The target is a DUF4254 domain-containing protein.

Target sequence: MSKTSEREAVMDRLWEEHLRATFPDRLRGAEPAGIEMVLLDAAIAGCVSTWQDNGGYLDNELLRILRKRIADLDQVLPLLTDTEELRYCWRLHRLAVHAADSGARLH

Starting antibody Fv: VH: EVQLVQSGAEVKKPGSSVKVSCKASGYISTDGIVSWVRQAPGQGLEWMGEIDPTVGFTYYAQKFQGRVTITADESTSTAYMELSSLRSEDTAVYYCARLEFEDDTLEWYWGQGTLVTVSS VL: NFMLTQPHSVSESPGKTVTISCTRSSGSIGRPLLQWYQQRPGSAPTTVIYRGDERPSGVPDRFSGSIDSSSNSASLTISGLKTEDEADYYCQSYDWSTSQWVFGGGTKLTVL

The predicted pose of the binder on its target:
């Protein structure tokens, strides 16, 4: 299996895992570090959905947005004390980072 | 409770490769991450990289990027670490460790360690 | 990336209390993914604290962990010291920006 094919397979499994996950109830309406968690989750999911629909491509504007959302996650993750919230956001972080790396490779 | 059993000690020549295995037994969640950590004689713990066995997602420490490959076989509950282009300074005990997410346990469970000696 | 700085060694008498510090060089220290390990000579490390202040089953309650945000540090406190506590102790945290685990340099605890 080629490295490109392996990366796509990993990305598909990460996306599937995200779609199966239940958004933690206590993060609804929460703004740790001033960051609205529902909006952050939706923004990342939107970028990944576009990545998938476009065969692994993210244009420069979407890549910039995705990288900004990753920086937001980096601020949030150290503040999470609940394991369910940490688990969800850690997997979201892995999804976002992998999508940004994969999308950038097509430029 | 999860238990990790590693393959036996190895003696290698410089320039060769080593592949260490780490088999998990007992209760194993579907939601764990396997890391590899080494410890040179008299030295501290050094993280090398990790794999999420269910997804296949890997991260490697910058120092080892290009020389380390971490893989997993979910069907046998076994992770592997291969270190190539061995040097004498790669002489160390190599540990696998598994982070479990089950029921608020975010702790590492360690294998027994595998001594790899690199000598000419 | 950040570093975790621990004292090289600490010593104290049986029955007394010792505190081992772990100071993070940049970025905020937090309880998620912050662990302490005990390692006896010739043995693999074992977890004595996870998530900054939680004890695994079987670890005596004389082991405790804490975080001080103002000094950006974590502490492992061992009260009622016993000779079997003589070991190396490592703190560990996670660097989200580089997706790497980071270990402190380790502290040798001597009980005399």

All structures and binding changes here are a computational model's predictions, and none is measured.

## Mutant 1: heavy 55

The heavy p.Val55Trp variant (numbered sequentially along each chain) is predicted to bind on par with the reference, the best design so far, which for now is the start. In CDR-H2, Val55 rests against target Leu14 and makes a backbone hydrogen bond to target Arg13. Tryptophan loses that bond and reaches target Arg91, whose salt bridge with heavy Asp31 disappears. Gains and losses seem to cancel, and valine stays.

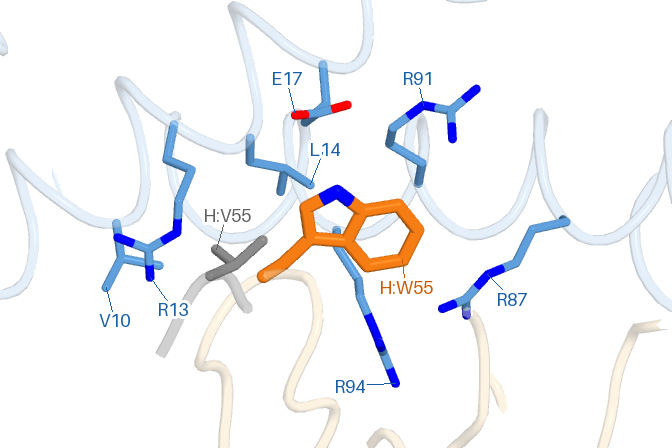
Heavy p.Val55Trp near target Arg13, Leu14 and Arg91, with the old side chain gray, the new one orange and target residues blue. Here and below, any dashes link polar atoms that lie close in one sampled model; some don't hold up in repeat predictions, and the text doesn't count them.

## Mutant 2: heavy 54, light 30

If the binder takes on heavy p.Thr54Lys / light p.Gly30Asp, its engagement with the target is expected to be enhanced. Heavy Thr54 only grazes target Arg13, whereas the longer, positive lysine forms a salt bridge with target Glu17. Light Asp30, in CDR-L1, settles against target Pro78. The charge pair is a plausible cause, though the substitutions arrive together. Both enter the reference.

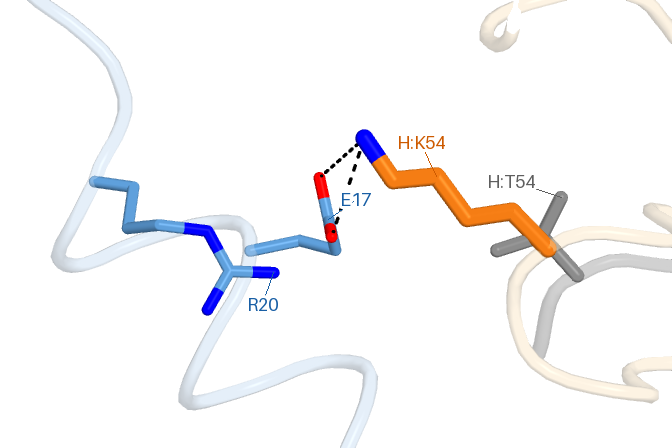
Heavy p.Thr54Lys with target Glu17 and Arg20.

## Mutant 3: heavy 104, light 51

Predicted binding after heavy p.Asp104Ser / light p.Arg51Asn is about unchanged. In CDR-H3, serine removes a negative charge near target Asp82 and makes a backbone hydrogen bond to target Thr83. In CDR-L2, asparagine keeps arginine's bond to the target Thr81 backbone but drops the one to Thr83. This looks like an even trade, and neither is kept.

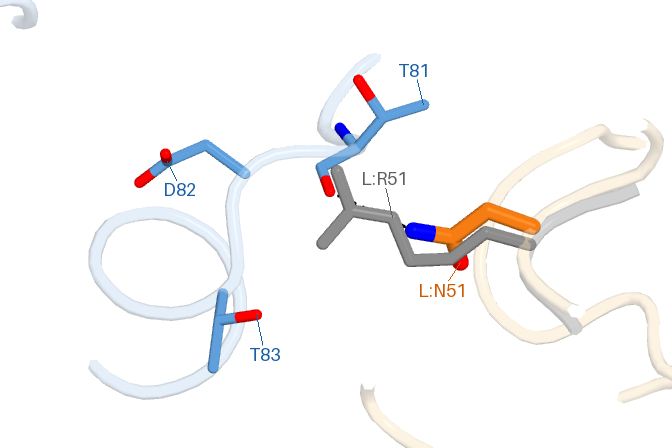
Light p.Arg51Asn with target Thr81, Asp82 and Thr83.

## Mutant 4: light 96

The light p.Trp96Pro variant is predicted to bind far more weakly than the reference. This CDR-L3 tryptophan spreads across target Leu77, Pro78, Leu86, Trp90 and His93, a largely hydrophobic patch. Proline manages only a contact with target Asp74 and a backbone hydrogen bond to His93. Uncovering the patch probably explains the loss, although proline may also reshape the loop. Tryptophan stays.

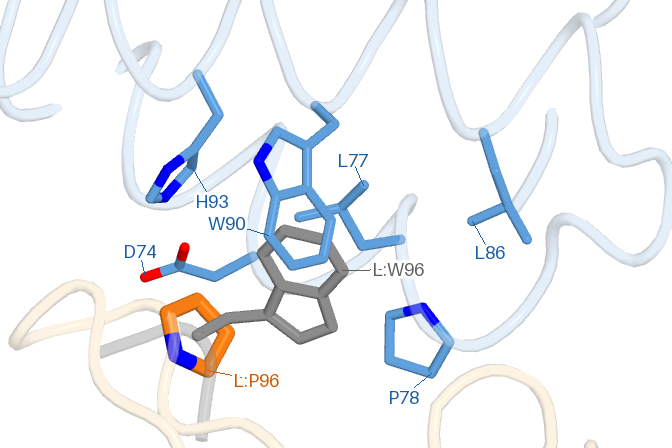
Light p.Trp96Pro with target Leu77, Pro78, Leu86, Trp90 and His93.

## Mutant 5: light 33 and 96

With light p.Leu33Phe / p.Trp96Thr, engagement is expected to be impaired. In CDR-L1, Phe33 keeps leucine's contact with target Trp90 but loses target Leu86. Light Thr96 exchanges the broad packing of tryptophan for a hydrogen bond to target Asp74, apparently poor compensation for buried nonpolar surface. The pair is dropped.

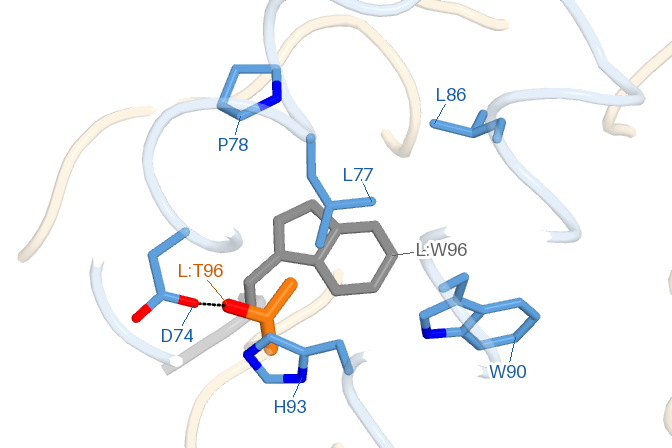
Light p.Trp96Thr with target Asp74, Leu86 and Trp90.

## Mutant 6: heavy 105, light 30

Modelled binding after heavy p.Thr105Lys / light p.Asp30Gly is essentially unchanged. Either residue at heavy 105 merely brushes target Thr83, and restoring light Gly30 loosens the contact with target Pro78. This hints that heavy Lys54 supplies most of the gain in mutant 2, though the accompanying substitution prevents a clean test. The reference stands.

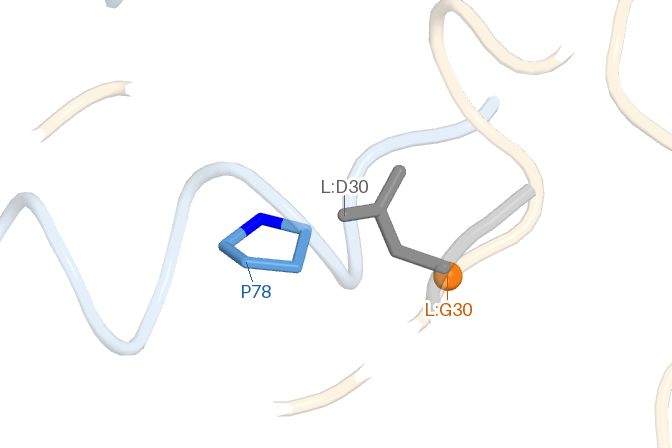
Light p.Asp30Gly with target Pro78.

## Mutant 7: heavy 56

The heavy p.Gly56Ala variant is predicted to match the reference. Like glycine, alanine at this CDR-H2 position only skims target Val10 and Arg13. The added methyl group seems to find nothing to grip, and it is not retained.

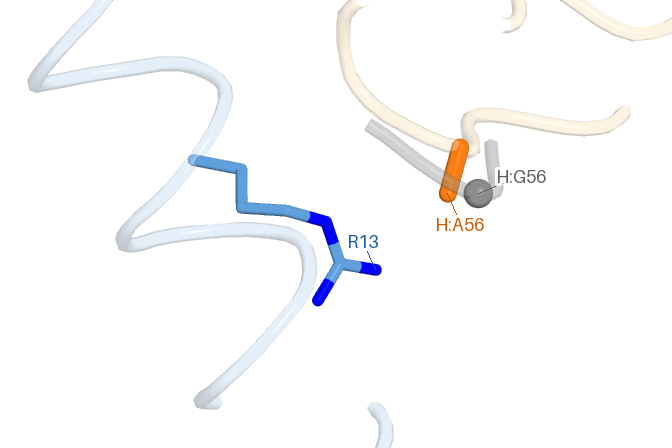
Heavy p.Gly56Ala with target Arg13.

## Mutant 8: heavy 31, 55 and 104

If the binder takes on heavy p.Asp31Trp / p.Val55Glu / p.Asp104Asn, engagement is expected to be severely impaired. In CDR-H1, Trp31 lies against target Arg87 and Trp90 but forfeits aspartate's salt bridge to Arg87. Heavy Glu55 gives up target Arg13 and pairs with target Arg94, which loses its bridge to heavy Glu50. Heavy Asn104 hydrogen-bonds to target Thr83. Crowding another acid into CDR-H2 may upset the charge network, but the blame cannot be divided. None is kept.

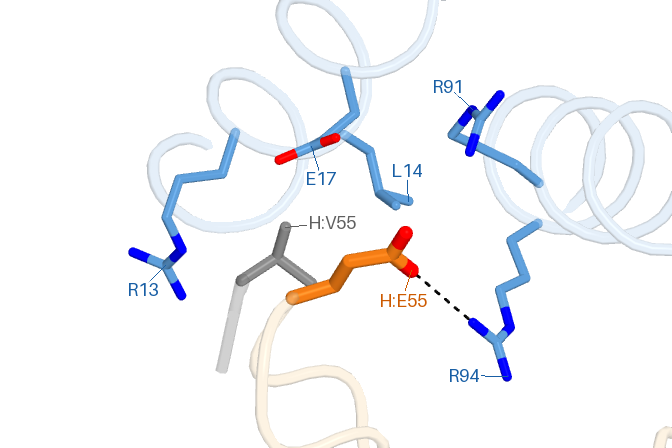
Heavy p.Val55Glu with target Arg13, Leu14, Glu17 and Arg94.

## Mutant 9: heavy 56 and 57, light 51

Computed binding after heavy p.Gly56Ser / heavy p.Phe57Tyr / light p.Arg51Leu is reduced. Heavy Ser56 remains peripheral, and Tyr57 covers the same target residues as phenylalanine: Val10, Leu14, Arg94 and His98. Light Leu51 cannot make arginine's hydrogen bonds to target Thr81 and Thr83. That is the most visible loss, though a cost from tyrosine's hydroxyl is also possible. All are discarded.

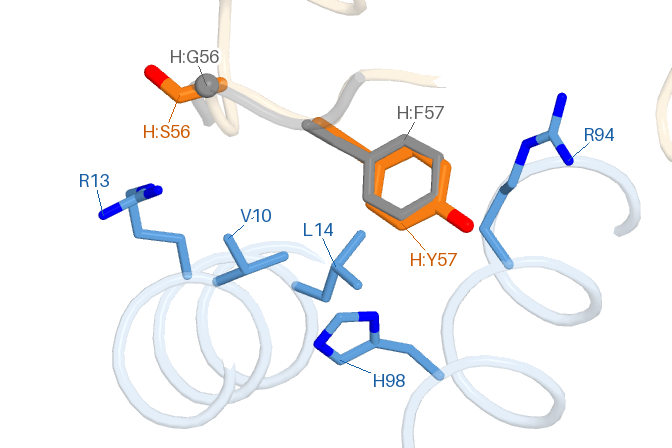
Heavy p.Gly56Ser / p.Phe57Tyr with target Val10, Arg13, Leu14, Arg94 and His98.

## Mutant 10: heavy 31, light 33 and 96

The heavy p.Asp31Glu / light p.Leu33Ile / light p.Trp96Ser variant is predicted to bind much more weakly than the reference. Heavy Glu31 loses the salt bridge to target Arg87 and sits near the like-charged target Glu17. Light Ile33 lets go of target Leu86 and Trp90, while light Ser96 bonds to target Asp74 and His93 but abandons the hydrophobic patch. Each could contribute, and none goes forward.

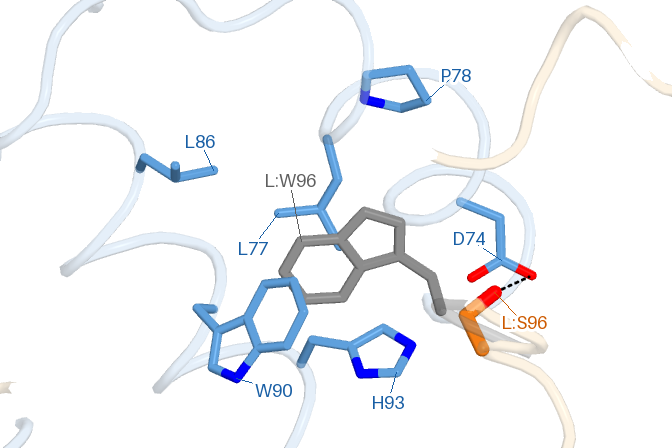
Light p.Trp96Ser with target Asp74, Leu86, Trp90 and His93.

## Mutant 11: heavy 56

With heavy p.Gly56Leu, engagement is expected to be preserved. Leucine is long enough to lean on target Arg13, which glycine scarcely reaches. Elsewhere, heavy Ile33 gains packing against target Arg87 and Trp90, while heavy Asp52 loses its salt bridge to target Arg94. With no net benefit, glycine stays.

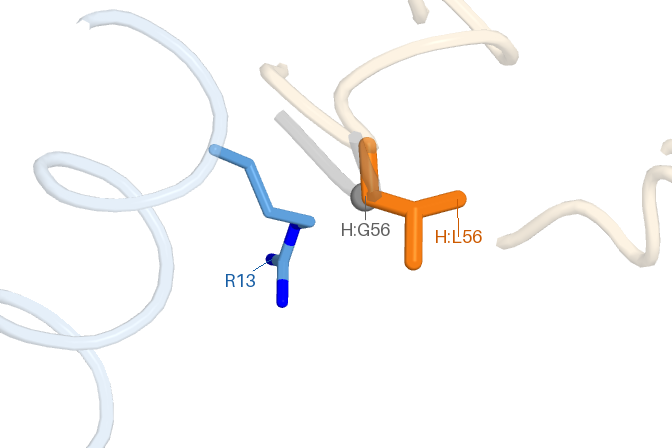
Heavy p.Gly56Leu with target Arg13.

## Mutant 12: heavy 108

Predicted binding after heavy p.Trp108Thr is improved. Neither residue at this CDR-H3 position touches the target consistently, so direct contacts do not explain the result. The smaller side chain may let the loops settle differently: heavy Thr105 gains a backbone hydrogen bond to target Thr83, and heavy Ile33 and Val55 meet target Trp90 and Glu17, respectively. Thr108 joins the reference.

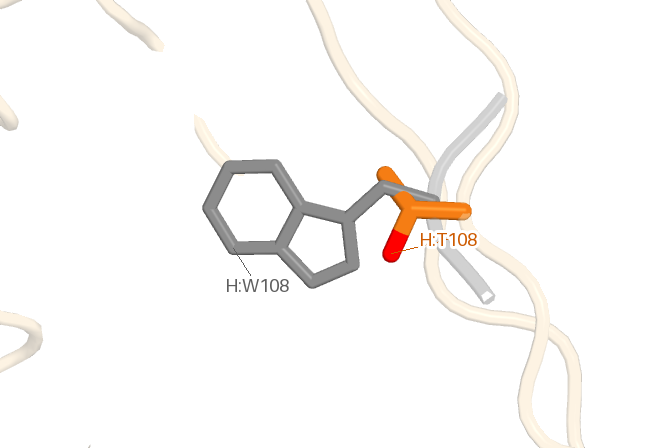
Heavy p.Trp108Thr, with no target residue near enough to draw.

## Mutant 13: light 32, 33 and 96

The light p.Pro32Trp / p.Leu33Phe / p.Trp96Thr variant is predicted to bind far more weakly than the reference. Light Trp32 leaves target Pro78 and extends along the target loop from Leu80 to Asp82, while light Phe33 keeps leucine's partners. Light Thr96 loses target Leu86 and Trp90. The outcome is poorer than in mutant 5, so Trp32 may add a cost of its own, although the references differ. None is retained.

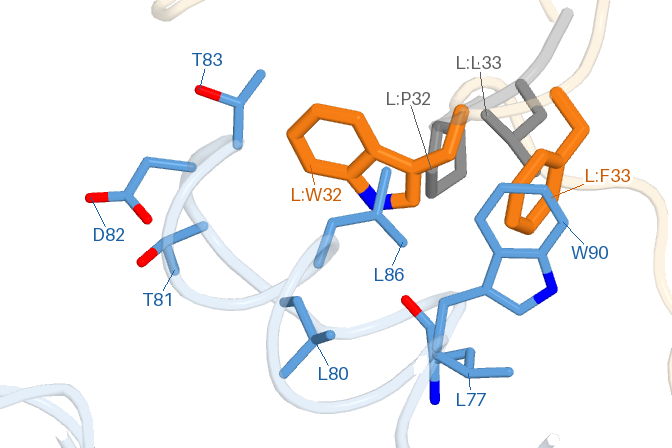
Light p.Pro32Trp / p.Leu33Phe with target Leu80, Thr81, Asp82, Leu86 and Trp90.

## Mutant 14: heavy 33 and 57, light 32

If the binder takes on heavy p.Ile33Phe / heavy p.Phe57Leu / light p.Pro32Leu, engagement is expected to be enhanced. In CDR-H1, Phe33 keeps target Trp90 and also reaches target Arg94. Heavy Leu57 holds target Val10 and Arg94 but releases Leu14 and His98. Light Leu32 trades target Pro78 for wider coverage of the loop from Leu80 to Thr83, still touching Leu86, and light Arg31 gains a backbone-to-backbone hydrogen bond with target Pro78. A closer fit is the likely reason, though no substitution is isolated. All three enter the reference.

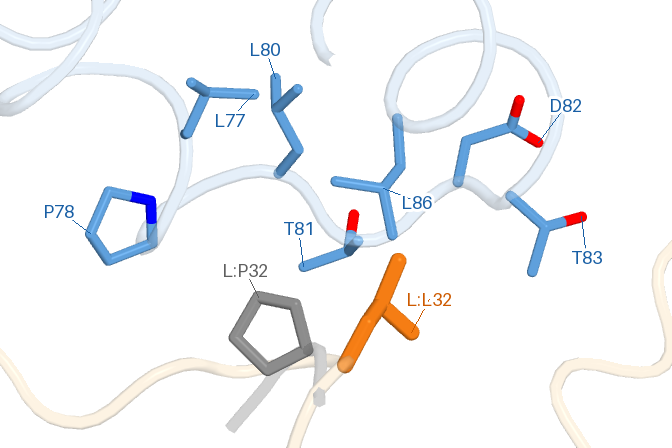
Light p.Pro32Leu with target Pro78, Leu80 to Thr83, and Leu86.

## Mutant 15: heavy 56, 59 and 104

Modelled binding after heavy p.Gly56Trp / p.Tyr59Gln / p.Asp104Tyr is about unchanged. Heavy Trp56 rests on target Arg13, and heavy Tyr104 replaces a like-charge approach to target Glu84 with packing across Thr83, Glu84 and Arg87. Heavy Gln59, however, loses tyrosine's contact with target Arg94. These effects may offset one another, and the reference stands.

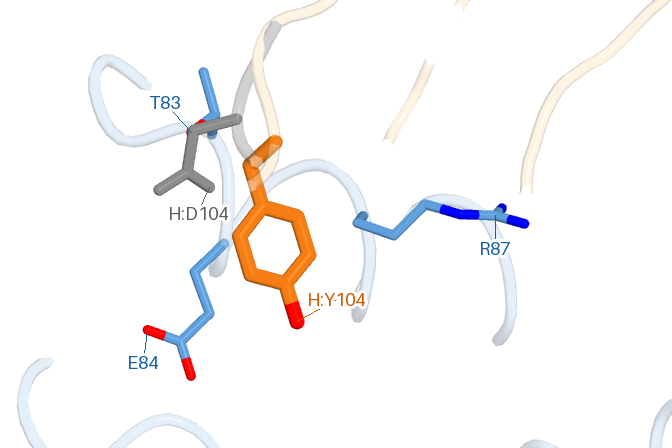
Heavy p.Asp104Tyr with target Thr83, Glu84 and Arg87.

## Mutant 16: heavy 55 and 102, light 96

The heavy p.Val55Thr / heavy p.Glu102Asp / light p.Trp96Phe variant is predicted to bind more weakly than the reference. Heavy Thr55 keeps valine's contacts except target Glu17, and heavy 102 remains marginal. Light Phe96 still covers target Leu77, Pro78 and Trp90, but no longer packs against Asp74, Leu86 or His93. The smaller ring plausibly underfills the patch, though it is not tested alone. None is kept.

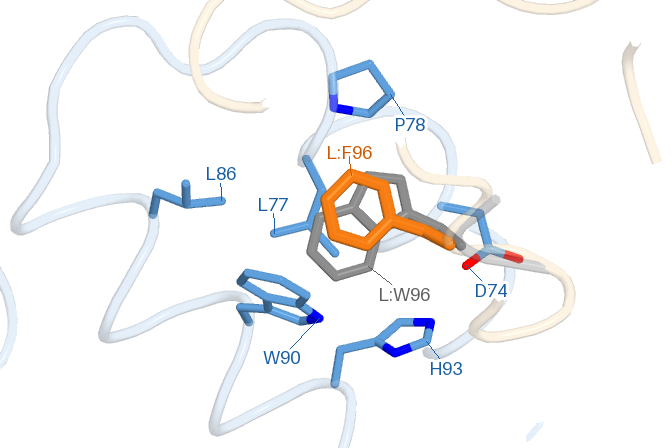
Light p.Trp96Phe with target Asp74, Leu77, Pro78, Leu86, Trp90 and His93.

## The resulting design

The best design overall is mutant 14, predicted to bind far better than the start. It carries heavy p.Ile33Phe / p.Thr54Lys / p.Phe57Leu / p.Trp108Thr and light p.Gly30Asp / p.Pro32Leu.

Final sequence: VH: EVQLVQSGAEVKKPGSSVKVSCKASGYISTDGFVSWVRQAPGQGLEWMGEIDPKVGLTYYAQKFQGRVTITADESTSTAYMELSSLRSEDTAVYYCARLEFEDDTLETYWGQGTLVTVSS VL: NFMLTQPHSVSESPGKTVTISCTRSSGSIDRLLLQWYQQRPGSAPTTVIYRGDERPSGVPDRFSGSIDSSSNSASLTISGLKTEDEADYYCQSYDWSTSQWVFGGGTKLTVL

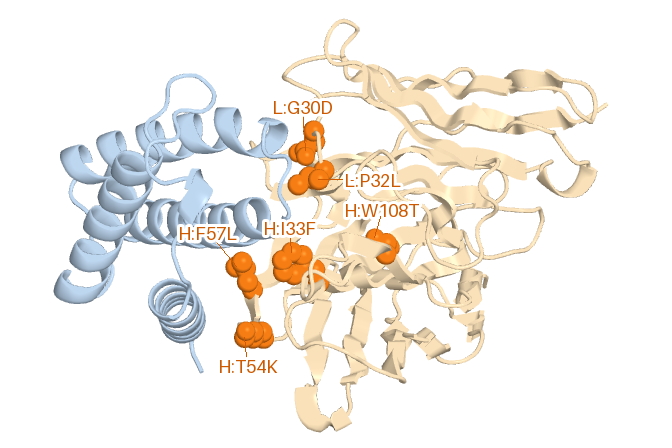
The whole final complex, with the target pale blue, the binder pale orange and side chains that differ from the start as orange spheres.

The predictions favor a hydrophobic enclosure around target Trp90, built from heavy Phe33, Leu99 and Phe101 and light Leu33, Tyr94, Trp96 and Trp101. The case is strongest for a large aromatic at light 96, since every mutant replacing that tryptophan fares worse. Leucine appears to suit light 32, along the target's loop, and heavy 57, beside target Val10.

Around this core they favor complementary charges: heavy Lys54 facing target Glu17, heavy Asp31 near target Arg87 or Arg91, and heavy Glu50 and Asp52 facing target Arg94. They also prefer threonine to tryptophan at heavy 108, outside the contact surface.

Extra bulk at heavy 56 is tolerated but brings no predicted gain. The predictions argue against shrinking light Trp96, even in exchange for hydrogen bonds. Less certainly, because the evidence comes from combined substitutions, they disfavor replacing heavy Asp31 or light Leu33, adding an acid at heavy 55, or making light 51 nonpolar.